# Reading a nanobody's grip on a bacterial activator domain

## The two chains and the site

The target is a bacterial transcriptional activator domain-containing protein from Bacillus sp. MUM 116; the sequence shown may be one domain of it. The binder is a nanobody (VHH) of 118 residues.

Target: MLDVDHFLKVLSDSTNVSQSDRIKSLLKAESLYRGDFFEEYSYESYLETEREQLRHTFLNILIELARYYWDCKDYINGMKYYEKSLEKDPYQDHVYVEYIDRLL

Starting nanobody: QVQLQESGGGLVQAGGSLRLSCAASGTSSRILIMGWYRQAPGKEREFVATISYDGSTNYADSVKGRFTISRDNAKNTVYLQMNSLKPEDTAVYYCAVTLLLNIGEKYWGQGTQVTVSS

Computed backbone of the complex, before any changes:
Amino acid sequence: MLDVDHFLKVLSDSTNVSQSDRIKSLLKAESLYRGDFFEEYSYESYLETEREQLRHTFLNILIELARYYWDCKDYINGMKYYEKSLEKDPYQDHVYVEYIDRLL
Amino acid sequence: QVQLQESGGGLVQAGGSLRLSCAASGTSSRILIMGWYRQAPGKEREFVATISYDGSTNYADSVKGRFTISRDNAKNTVYLQMNSLKPEDTAVYYCAVTLLLNIGEKYWGQGTQVTVSS
């Protein structure tokens, strides 16, 4: 199974499970994500759209993990995931606002 | 916004068959999961069947062997073939999808009525 197929399978399986099982699946998906998915086919324009969708999904996984840990009062991991998302894309205004609000 | 258009519901005698369809439009996102849920009067909405982007299927025990889910990824359409229908299958059937771009949300159709008479 290709790494991207495994990533997508883990995400598909996360939708009808308990919250704790969902978080385990999102942590697994995070570990499987590679920013170079389809890089060897970068000349294919339809795969560029797919890579953008995967990247966007990965950023959302990071934010969902950040929110989960913060709500559980695990602020070390909550901050880690907010900062990881902003490191990957520093122009996410809504993430930046949400993170600042949590720190105050 | 993703829009879901259901069709194929109706009135059928017990032992008969129906085929439901649901077409998704208004999104460029890959659809990870497409599925069917149903709600009978006075009951909670219950799971019927799902099909993932790779063709993997899940069925509620009450419909296994009688219902078959399939999808056409080129048309973003999911189908539910319902055979050997029973009066207890009477319900409003809802299409639901999960998008790659927004995995935390499920999008619902308006529902289509299936009525099975004895």
């Amino acid at each position: 199974m290709l790494d991207v197929d495994h990533f997508l399978k883990v995400l598909s399986d996360s939708t009808n499970v308990s919250q704790s099982d969902r978080i385990k699946s999102l942590l697994k998906a995070e570990s499987l994500y590679r920013g170079d998915f389809f890089e060897e086919y970068s000349y294919e324009s339809y795969l560029e759209t797919e890579r953008e969708q995967l990247r966007h999904t990965f950023l959302n996984i990071l934010i969902e993990l950040a929110r989960y840990y913060w709500d559980c009062k695990d602020y070390i991991n909550g901050m880690k995931y907010y900062e990881k998302s902003l490191e990957k894309d520093p122009y996410q205004d809504h993430v930046y606002v949400e993170y600042i609000d949590r720190l105050l | 916004q993703v829009q879901l258009q259901e069709s194929g519901g109706g009135l059928v005698q017990a032992g008969g068959s129906l085929r439901l369809s649901c077409a998704a439009s208004g999104t460029s996102s890959r659809i990870l999961i497409m599925g069917w849920y149903r709600q009978a009067p006075g009951k909670e909405r219950e799971f019927v069947a799902t099909i993932s982007y790779d063709g993997s299927t899940n069925y509620a025990d009450s419909v296994k062997g009688r219902f078959t889910i399939s999808r056409d990824n080129a048309k973003n359409t999911v189908y539910l073939q319902m055979n050997s229908l029973k009066p207890e299958d009477t319900a409003v059937y809802y299409c639901a999808v999960t998008l790659l771009l927004n995995i935390g949300e499920k999008y619902w159709g308006q529902g289509t009525q299936v009525t099975v008479s004895s």

Both chains are numbered sequentially as shown. No binding is measured here: the complexes are computed models, and each variant is judged by how good its modelled interface looks.

The site is mostly helical. It offers leucines (L8, L11, L54), polar residues (S12, T15, Q53, H56, T57, N60) and charged ones (D5, K9, R22, E50, E64). In the starting model, the binder's R30 forms a salt bridge with the target's E50, and the backbone of S28 hydrogen-bonds to Q53. From CDR2, Y53 reaches the backbone of D5 and packs on L8. From CDR3, L100 and L101 cover L8, T57, Q53 and H56, while I103 lies against I61.

Each variant below is built on the current lead, the best design so far.

## CDR1 and its neighbours

The binder's S29, in CDR1, makes only slight contact with the target's Q53. In a hypothetical where the starting design acquires S29N, which direction would predicted binding move?

Downward, most likely. The model no longer places N29 with confidence, so its contacts cannot be read. Asparagine is bulkier than serine, and there may be little room for it. The starting design remains the current lead.

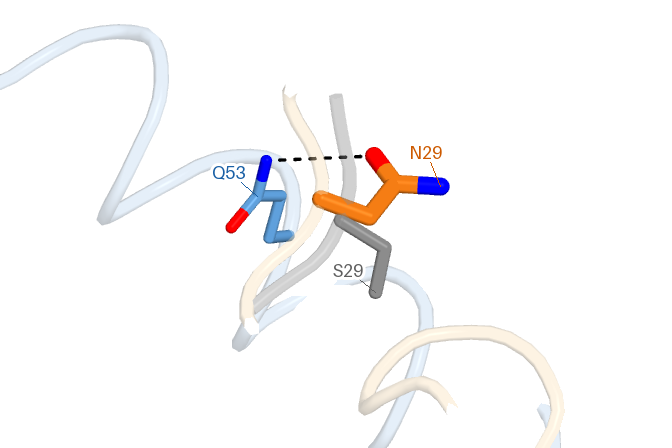
S29N beside the target's Q53, with the old side chain in gray, the new one in orange and the target in blue. Dashes in these pictures mark polar contacts in a single prediction; the discussion ignores those that don't recur across predictions.

Now combine I33V + S56Q + G104S. I33 (CDR1) packs on the target's S12 and T15, S56 (CDR2) brushes K9, and G104 (CDR3) lies lightly against R22. What is the direction of any change in predicted binding?

Upward: binding is expected to improve, and this variant becomes the current lead. Q56 now hydrogen-bonds to K9, S104 grazes both R22 and E64, and V33 keeps S12 but not T15. The longer, polar Q56 plausibly helps by reaching K9, but the three mutations arrive together and cannot be credited separately.

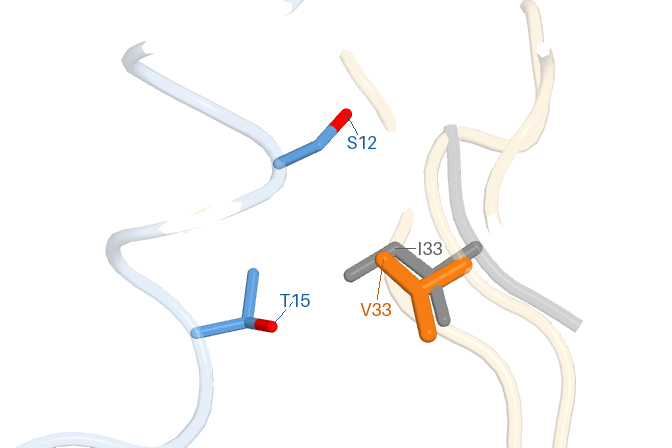
I33V near the target's S12 and T15.

Next comes L32N + Y53W + L101M. L32 (CDR1) lightly touches the target's L8, L11 and S12. Y53 hydrogen-bonds to the backbone of D5 and K9 and packs on L8 and S12. L101 packs on Q53 and H56, and its backbone bonds to N60. True or false: this changes predicted binding very little?

False; binding is predicted to deteriorate sharply. The modelled complex loses its reliable arrangement. N32 puts a polar group where a leucine faced leucines, a likely cost, though the trio hides each mutation's share. The lead is unchanged.

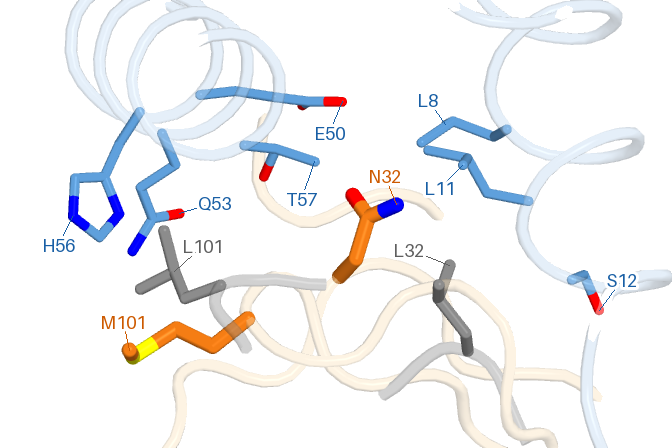
L101M and L32N, with the target's L8, L11, S12, E50, Q53, H56 and T57.

S28, in CDR1, hydrogen-bonds to the target's Q53 through its backbone. Is predicted binding impaired by S28G?

Not at all; it's enhanced in the model, and S28G joins the lead. G28 keeps the backbone bond to Q53, which never depended on the serine side chain. Elsewhere, L101 loses its backbone bond to N60, so the contacts do not explain the gain.

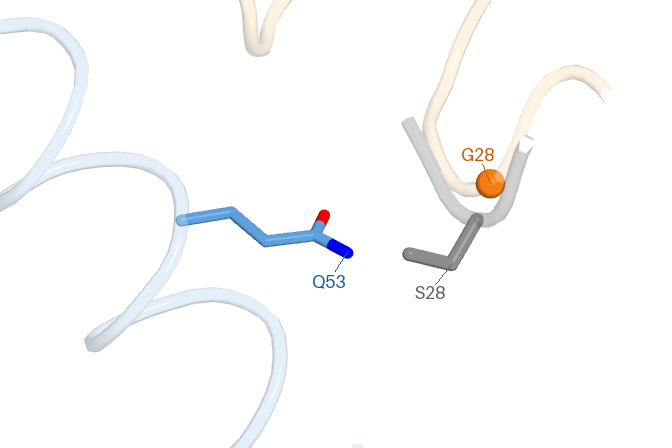
S28G beside the target's Q53.

Consider L32A + Q56D. L32 packs on the target's L8, and Q56 hydrogen-bonds to K9. If the current lead acquires both, which way does predicted binding go?

Downward, most likely, and by a wide margin. Neither new residue has a dependable position. Alanine offers less nonpolar surface to L8, and aspartate is shorter than glutamine; either could contribute, but the pair cannot be separated. The lead stays put.

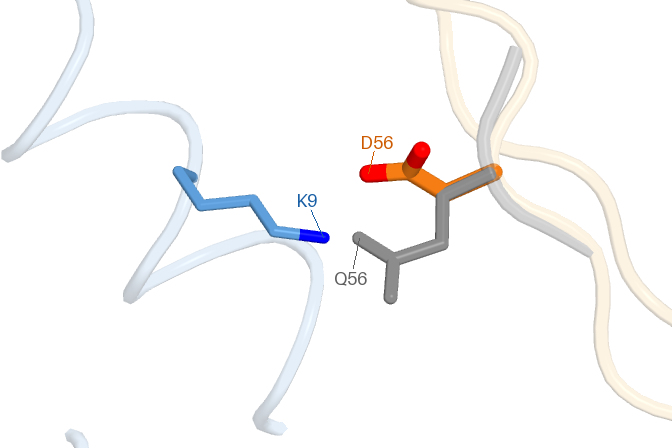
Q56D near the target's K9, laid onto the earlier design's pose.

Take S29H + T50S. S29 still only grazes the target's Q53, and T50 (CDR2) only grazes N16. In which direction, if any, does predicted binding change?

Downward: binding is expected to weaken, and the variant is set aside. Yet H29 both hydrogen-bonds to Q53 and packs on it. Meanwhile L101 loses its packing on Q53, L100 its packing on L54, and K106 its bond to N16. The bulkier histidine may win its contact at CDR3's expense, although T50S came along too.

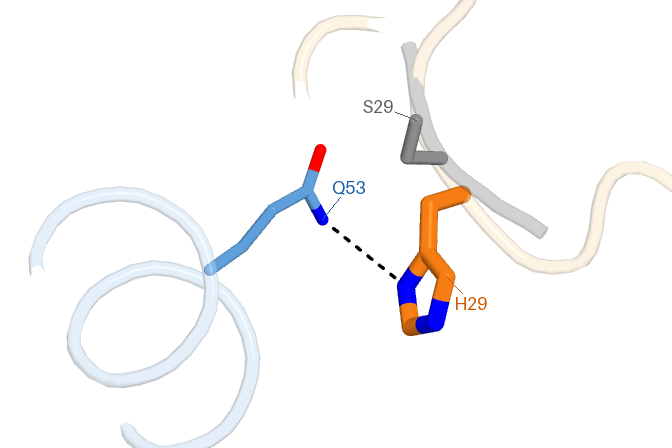
S29H against the target's Q53.

## Around the target's Q53, S12 and K9

L101, in CDR3, packs on the target's Q53 and H56; its neighbour E105 has no steady contact with the target. True or false: L101I + E105G leaves predicted binding much as it was?

False; binding is predicted to improve, and both mutations enter the lead. I101 packs on the same two residues, G105 still touches nothing steadily, and L100 now also packs on E50. These small differences hardly account for the gain, and the two mutations remain untested apart.

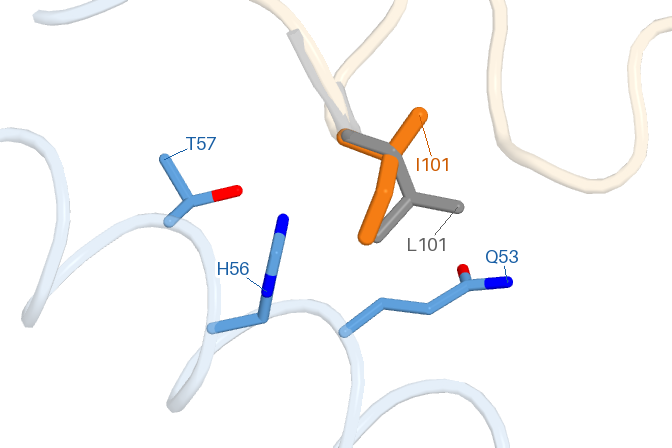
L101I, with the target's Q53, H56 and T57.

S52, in CDR2, lightly touches the target's S12. Is predicted binding impaired by S52N?

No, it's preserved, with no clear change either way, so the lead is kept as it is. The larger N52 packs on S12, but L100 gives up its packing on E50. One modest contact may simply offset the other.

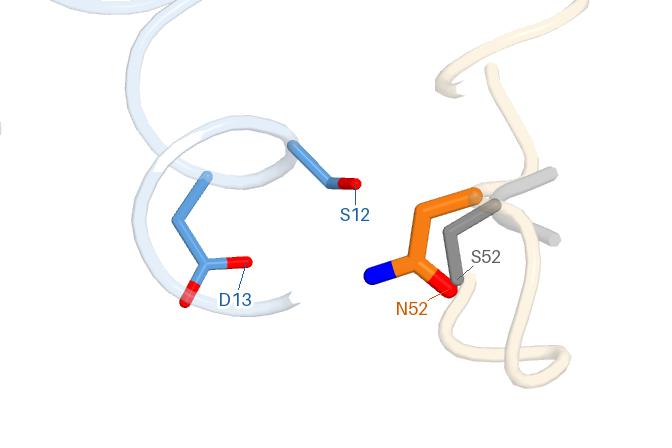
S52N near the target's S12 and D13.

Try G28K + T50V + Y53G. The backbone of G28 bonds to the target's Q53, T50 grazes N16, and Y53 bonds to the backbone of D5 and K9 while packing on L8. Where would predicted binding move from the current lead?

Downward, most likely, and far. No trustworthy arrangement survives. Glycine has no side chain with which to replace tyrosine's contacts, but two other mutations accompany it, so the cause stays open. The lead carries on without them.

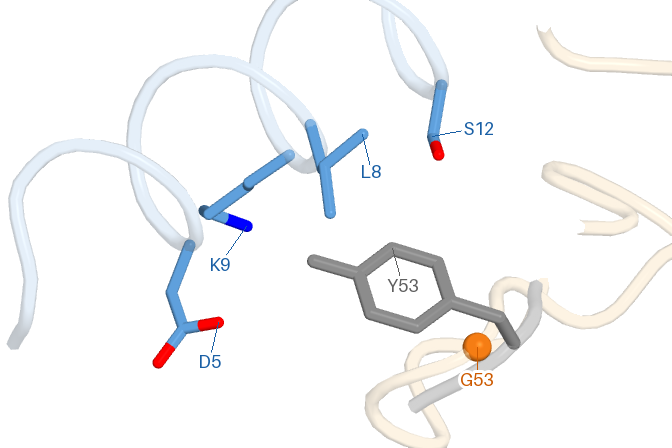
Y53G, with the target's D5, L8, K9 and S12.

I101 packs on the target's Q53 and H56. For the variant I101F, what is the direction of any change in predicted binding?

Downward: binding is expected to deteriorate, and I101 stays. F101 packs on H56 and gains a backbone bond to it, but no longer packs on Q53. L100 also leaves E50, while D54 gains a salt bridge with K9. The bulky aromatic ring probably suits this spot less well than isoleucine.

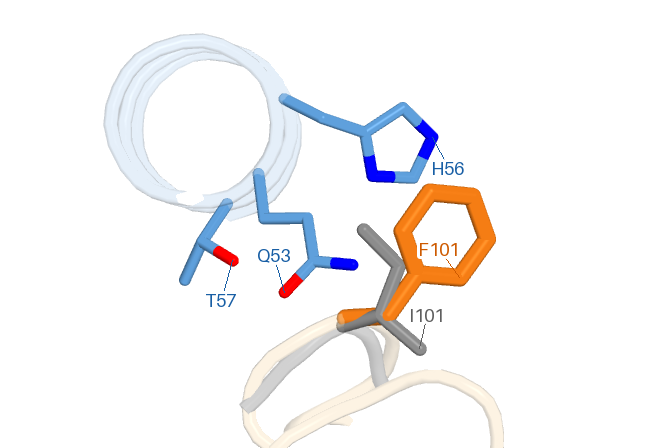
I101F, with the target's Q53, H56 and T57.

L32 makes light contact with the target's L8, L11 and S12. True or false: L32F alters predicted binding very little?

False; binding is predicted to fall steeply, and the lead keeps L32. The model finds no settled pose for F32. Phenylalanine is nonpolar too, so greasiness alone is not enough here; its greater size is the likely problem.

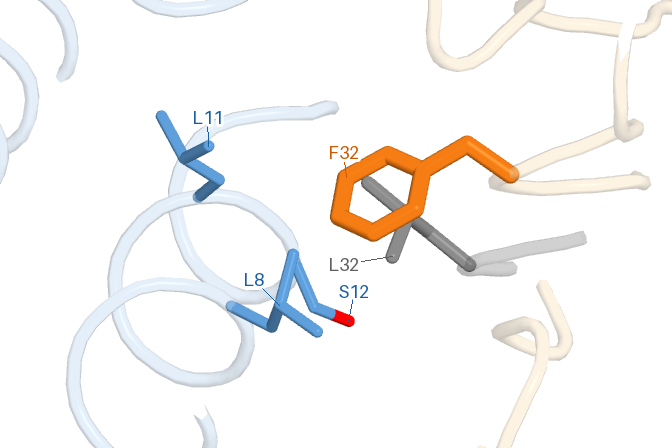
L32F, with the target's L8, L11 and S12.

## The target's leucines and K9

L100, in CDR3, packs on the target's L8, E50, L54 and T57, and its backbone hydrogen-bonds to T57. Is predicted binding impaired by L100S?

Yes, severely impaired, and the lead is untouched. The modelled interface loses its definition. Serine is small and polar, so it probably cannot replace the nonpolar surface that leucine sets against L8 and L54.

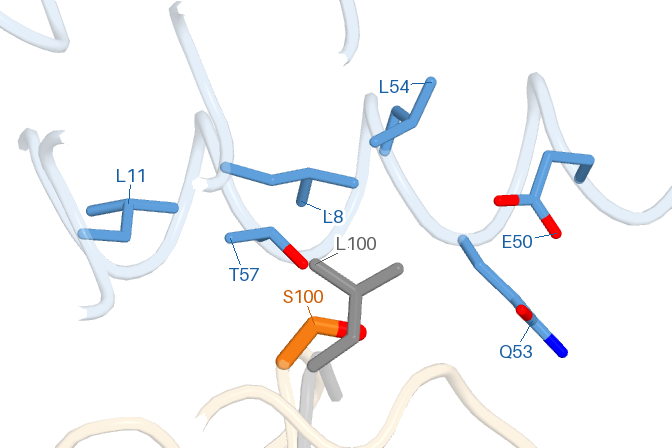
L100S, with the target's L8, L11, E50, Q53, L54 and T57.

Q56 hydrogen-bonds to the target's K9. Suppose the current lead takes on Q56E: does predicted binding rise or fall?

Probably neither; it stays flat, and Q56 is retained. E56 forms a salt bridge with the positively charged K9, but it also sits close to D13, which shares its negative charge. Attraction and repulsion plausibly cancel.

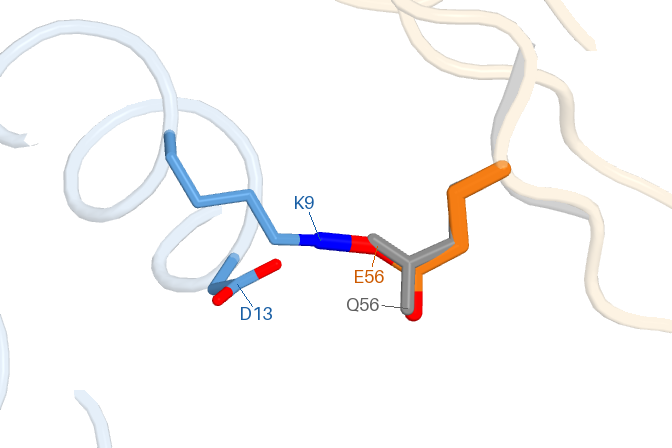
Q56E, with the target's K9 and D13.

Y53 hydrogen-bonds to the backbone of the target's D5 and K9 and packs on L8. For Y53V, which way does predicted binding change?

No directional change is expected, and the lead keeps Y53. V53 only grazes L8 and S12, and it cannot hydrogen-bond through its side chain. However, L32 now packs on L8 and bonds to S12 through its backbone, and D54 packs on K9. These may compensate, even though L100 loses E50.

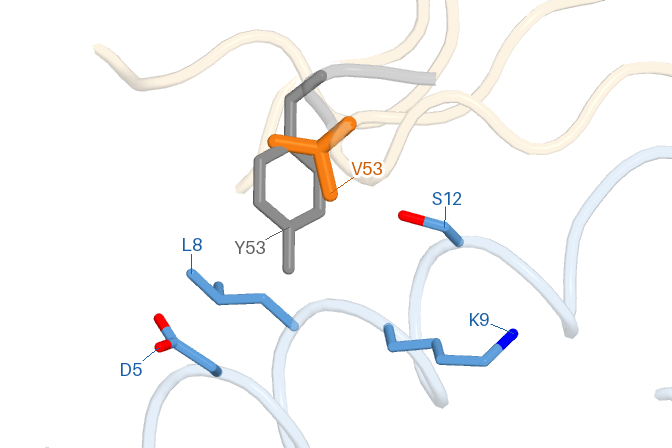
Y53V, with the target's D5, L8, K9 and S12.

Combine Y53F + Q56Y + L100K. Y53 and Q56 hold the contacts just described, and L100 packs on the target's L8, E50, L54 and T57. True or false: predicted binding barely shifts?

False; binding is predicted to deteriorate greatly, with no reliable pose left. K100 would bring a positive charge to a spot beside leucines, a plausible penalty, but the mutations cannot be untangled. None is adopted.

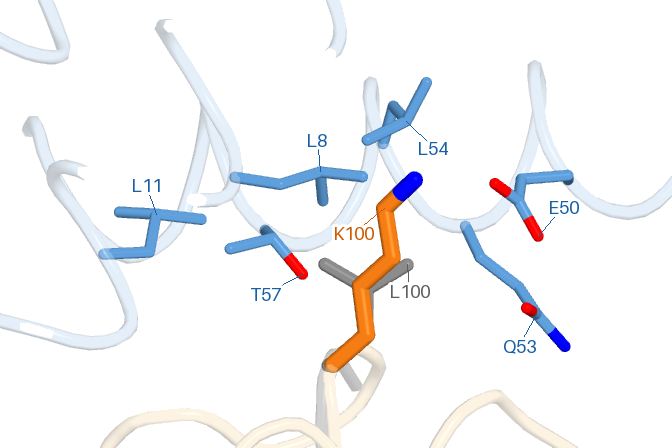
L100K laid onto the earlier design's pose, with the target's L8, L11, E50, Q53, L54 and T57.

## The CDR3 edge by R22 and E64

Here is S29P + T50N + S104E. S29 lightly touches the target's Q53, T50 touches N16, and S104 touches R22 and E64. Is predicted binding impaired?

Yes, heavily impaired, and the lead stands. None of the three new residues is placed dependably. E104 would put a negative charge near E64, which may hurt, but R22 nearby is positive and the other two mutations confuse the picture.

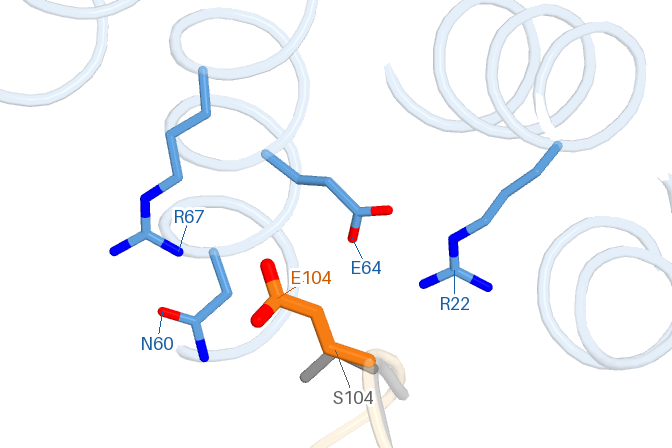
S104E, with the target's R22, N60, E64 and R67.

S104 only grazes the target's R22 and E64. If the current lead acquires S104Q alone, which direction would predicted binding move?

Upward, most likely, and Q104 enters the lead. Its side chain hydrogen-bonds to E64. Glutamine is longer than serine and carries no charge to repel E64, which probably makes that contact possible.

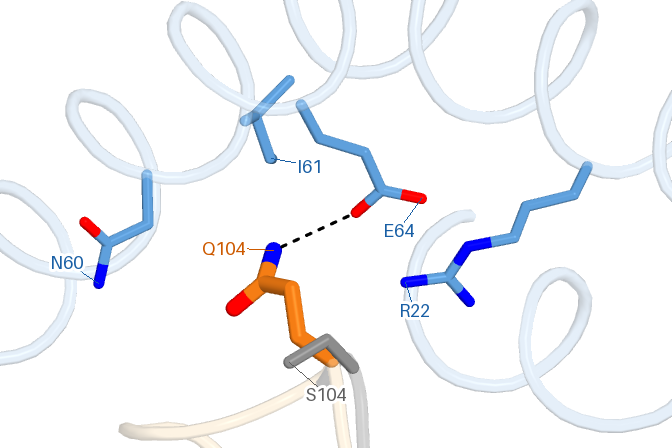
S104Q, with the target's R22, N60, I61 and E64.

Now L100F + K106W. L100 packs on the target's L8, E50 and L54, with a backbone bond to T57; K106 lightly touches T15 and N16. What happens to predicted binding?

It drops: binding is expected to deteriorate strongly, and the lead is kept. The pose is lost. Phenylalanine may be too bulky for leucine's place, but K106W changes size and charge at the same time.

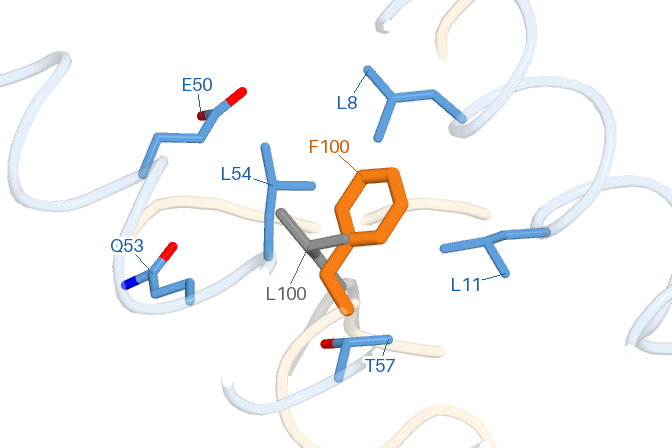
L100F laid onto the earlier design's pose, with the target's L8, L11, E50, Q53, L54 and T57.

Finally, G28N + I103F. The backbone of G28 bonds to the target's Q53. I103 packs on T57 and I61, and its backbone bonds to R22. True or false: predicted binding changes very little?

False; binding is predicted to deteriorate badly, so neither mutation is kept. Yet F103 packs on L11, L26, T57, N60 and I61, and N28 bonds to Q53 through its side chain. The bond to R22 disappears, as do T98's packing on T15 and L100's on E50. The larger ring may disturb its surroundings, but the losses do not fully explain so large a drop.

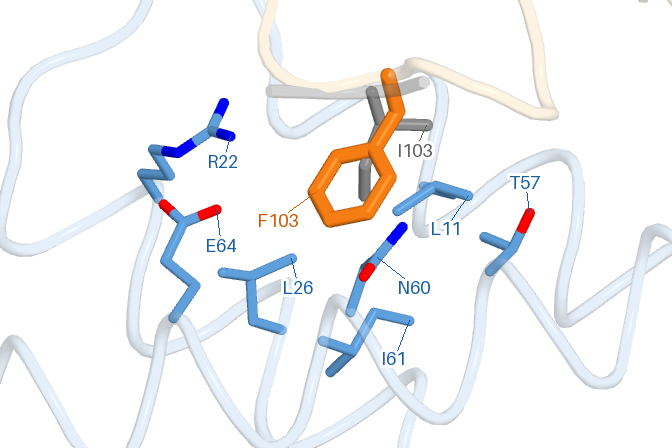
I103F, with the target's L11, R22, L26, T57, N60, I61 and E64.

## What this target wants

The best design overall is the lead carrying S28G, I33V, S56Q, L101I, G104Q and E105G, predicted to be far better than the start.

Final nanobody: QVQLQESGGGLVQAGGSLRLSCAASGTGSRILVMGWYRQAPGKEREFVATISYDGQTNYADSVKGRFTISRDNAKNTVYLQMNSLKPEDTAVYYCAVTLLINIQGKYWGQGTQVTVSS

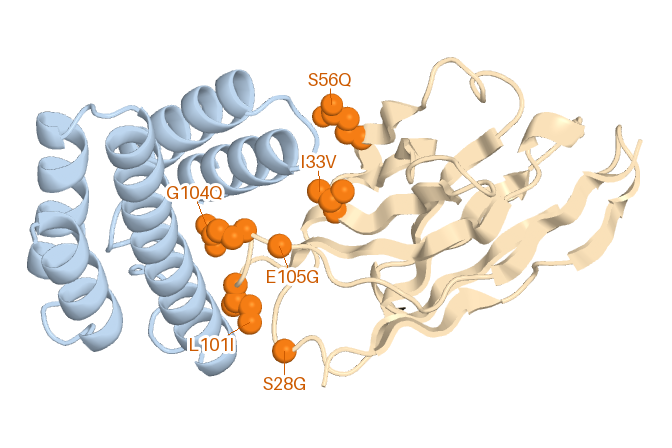
The whole final complex, with the target in pale blue, the binder in pale orange and the side chains that differ from the start as orange spheres.

The predictions favor a nonpolar core with polar contacts around it. L100 is central, resting against the target's L8 and L54: serine alone is costly there, and lysine and phenylalanine appear only in failing combinations. L32 also looks best as leucine. Phenylalanine alone is costly, while asparagine and alanine fail in company. At 101, isoleucine is favored over phenylalanine, though its own gain came with E105G. I103 is best left alone, with the caution that its one replacement was paired with G28N.

Around that core, position 104 favors a neutral side chain long enough to reach E64, as glutamine does. Position 56 suits glutamine facing K9; glutamate is merely equal. Glycine serves at 28, where the backbone makes the contact with Q53, and 29 appears to favor a small serine. R30, bonded to E50, was never varied, so its importance is only inferred. Y53 makes good contacts, yet valine matches it in the predictions.

What to avoid, then, is bulk or polarity at L100 and L32, and bulk at 29 and 101. Nor should new contacts be trusted by themselves: H29 and F103 both gained some in variants predicted to be worse.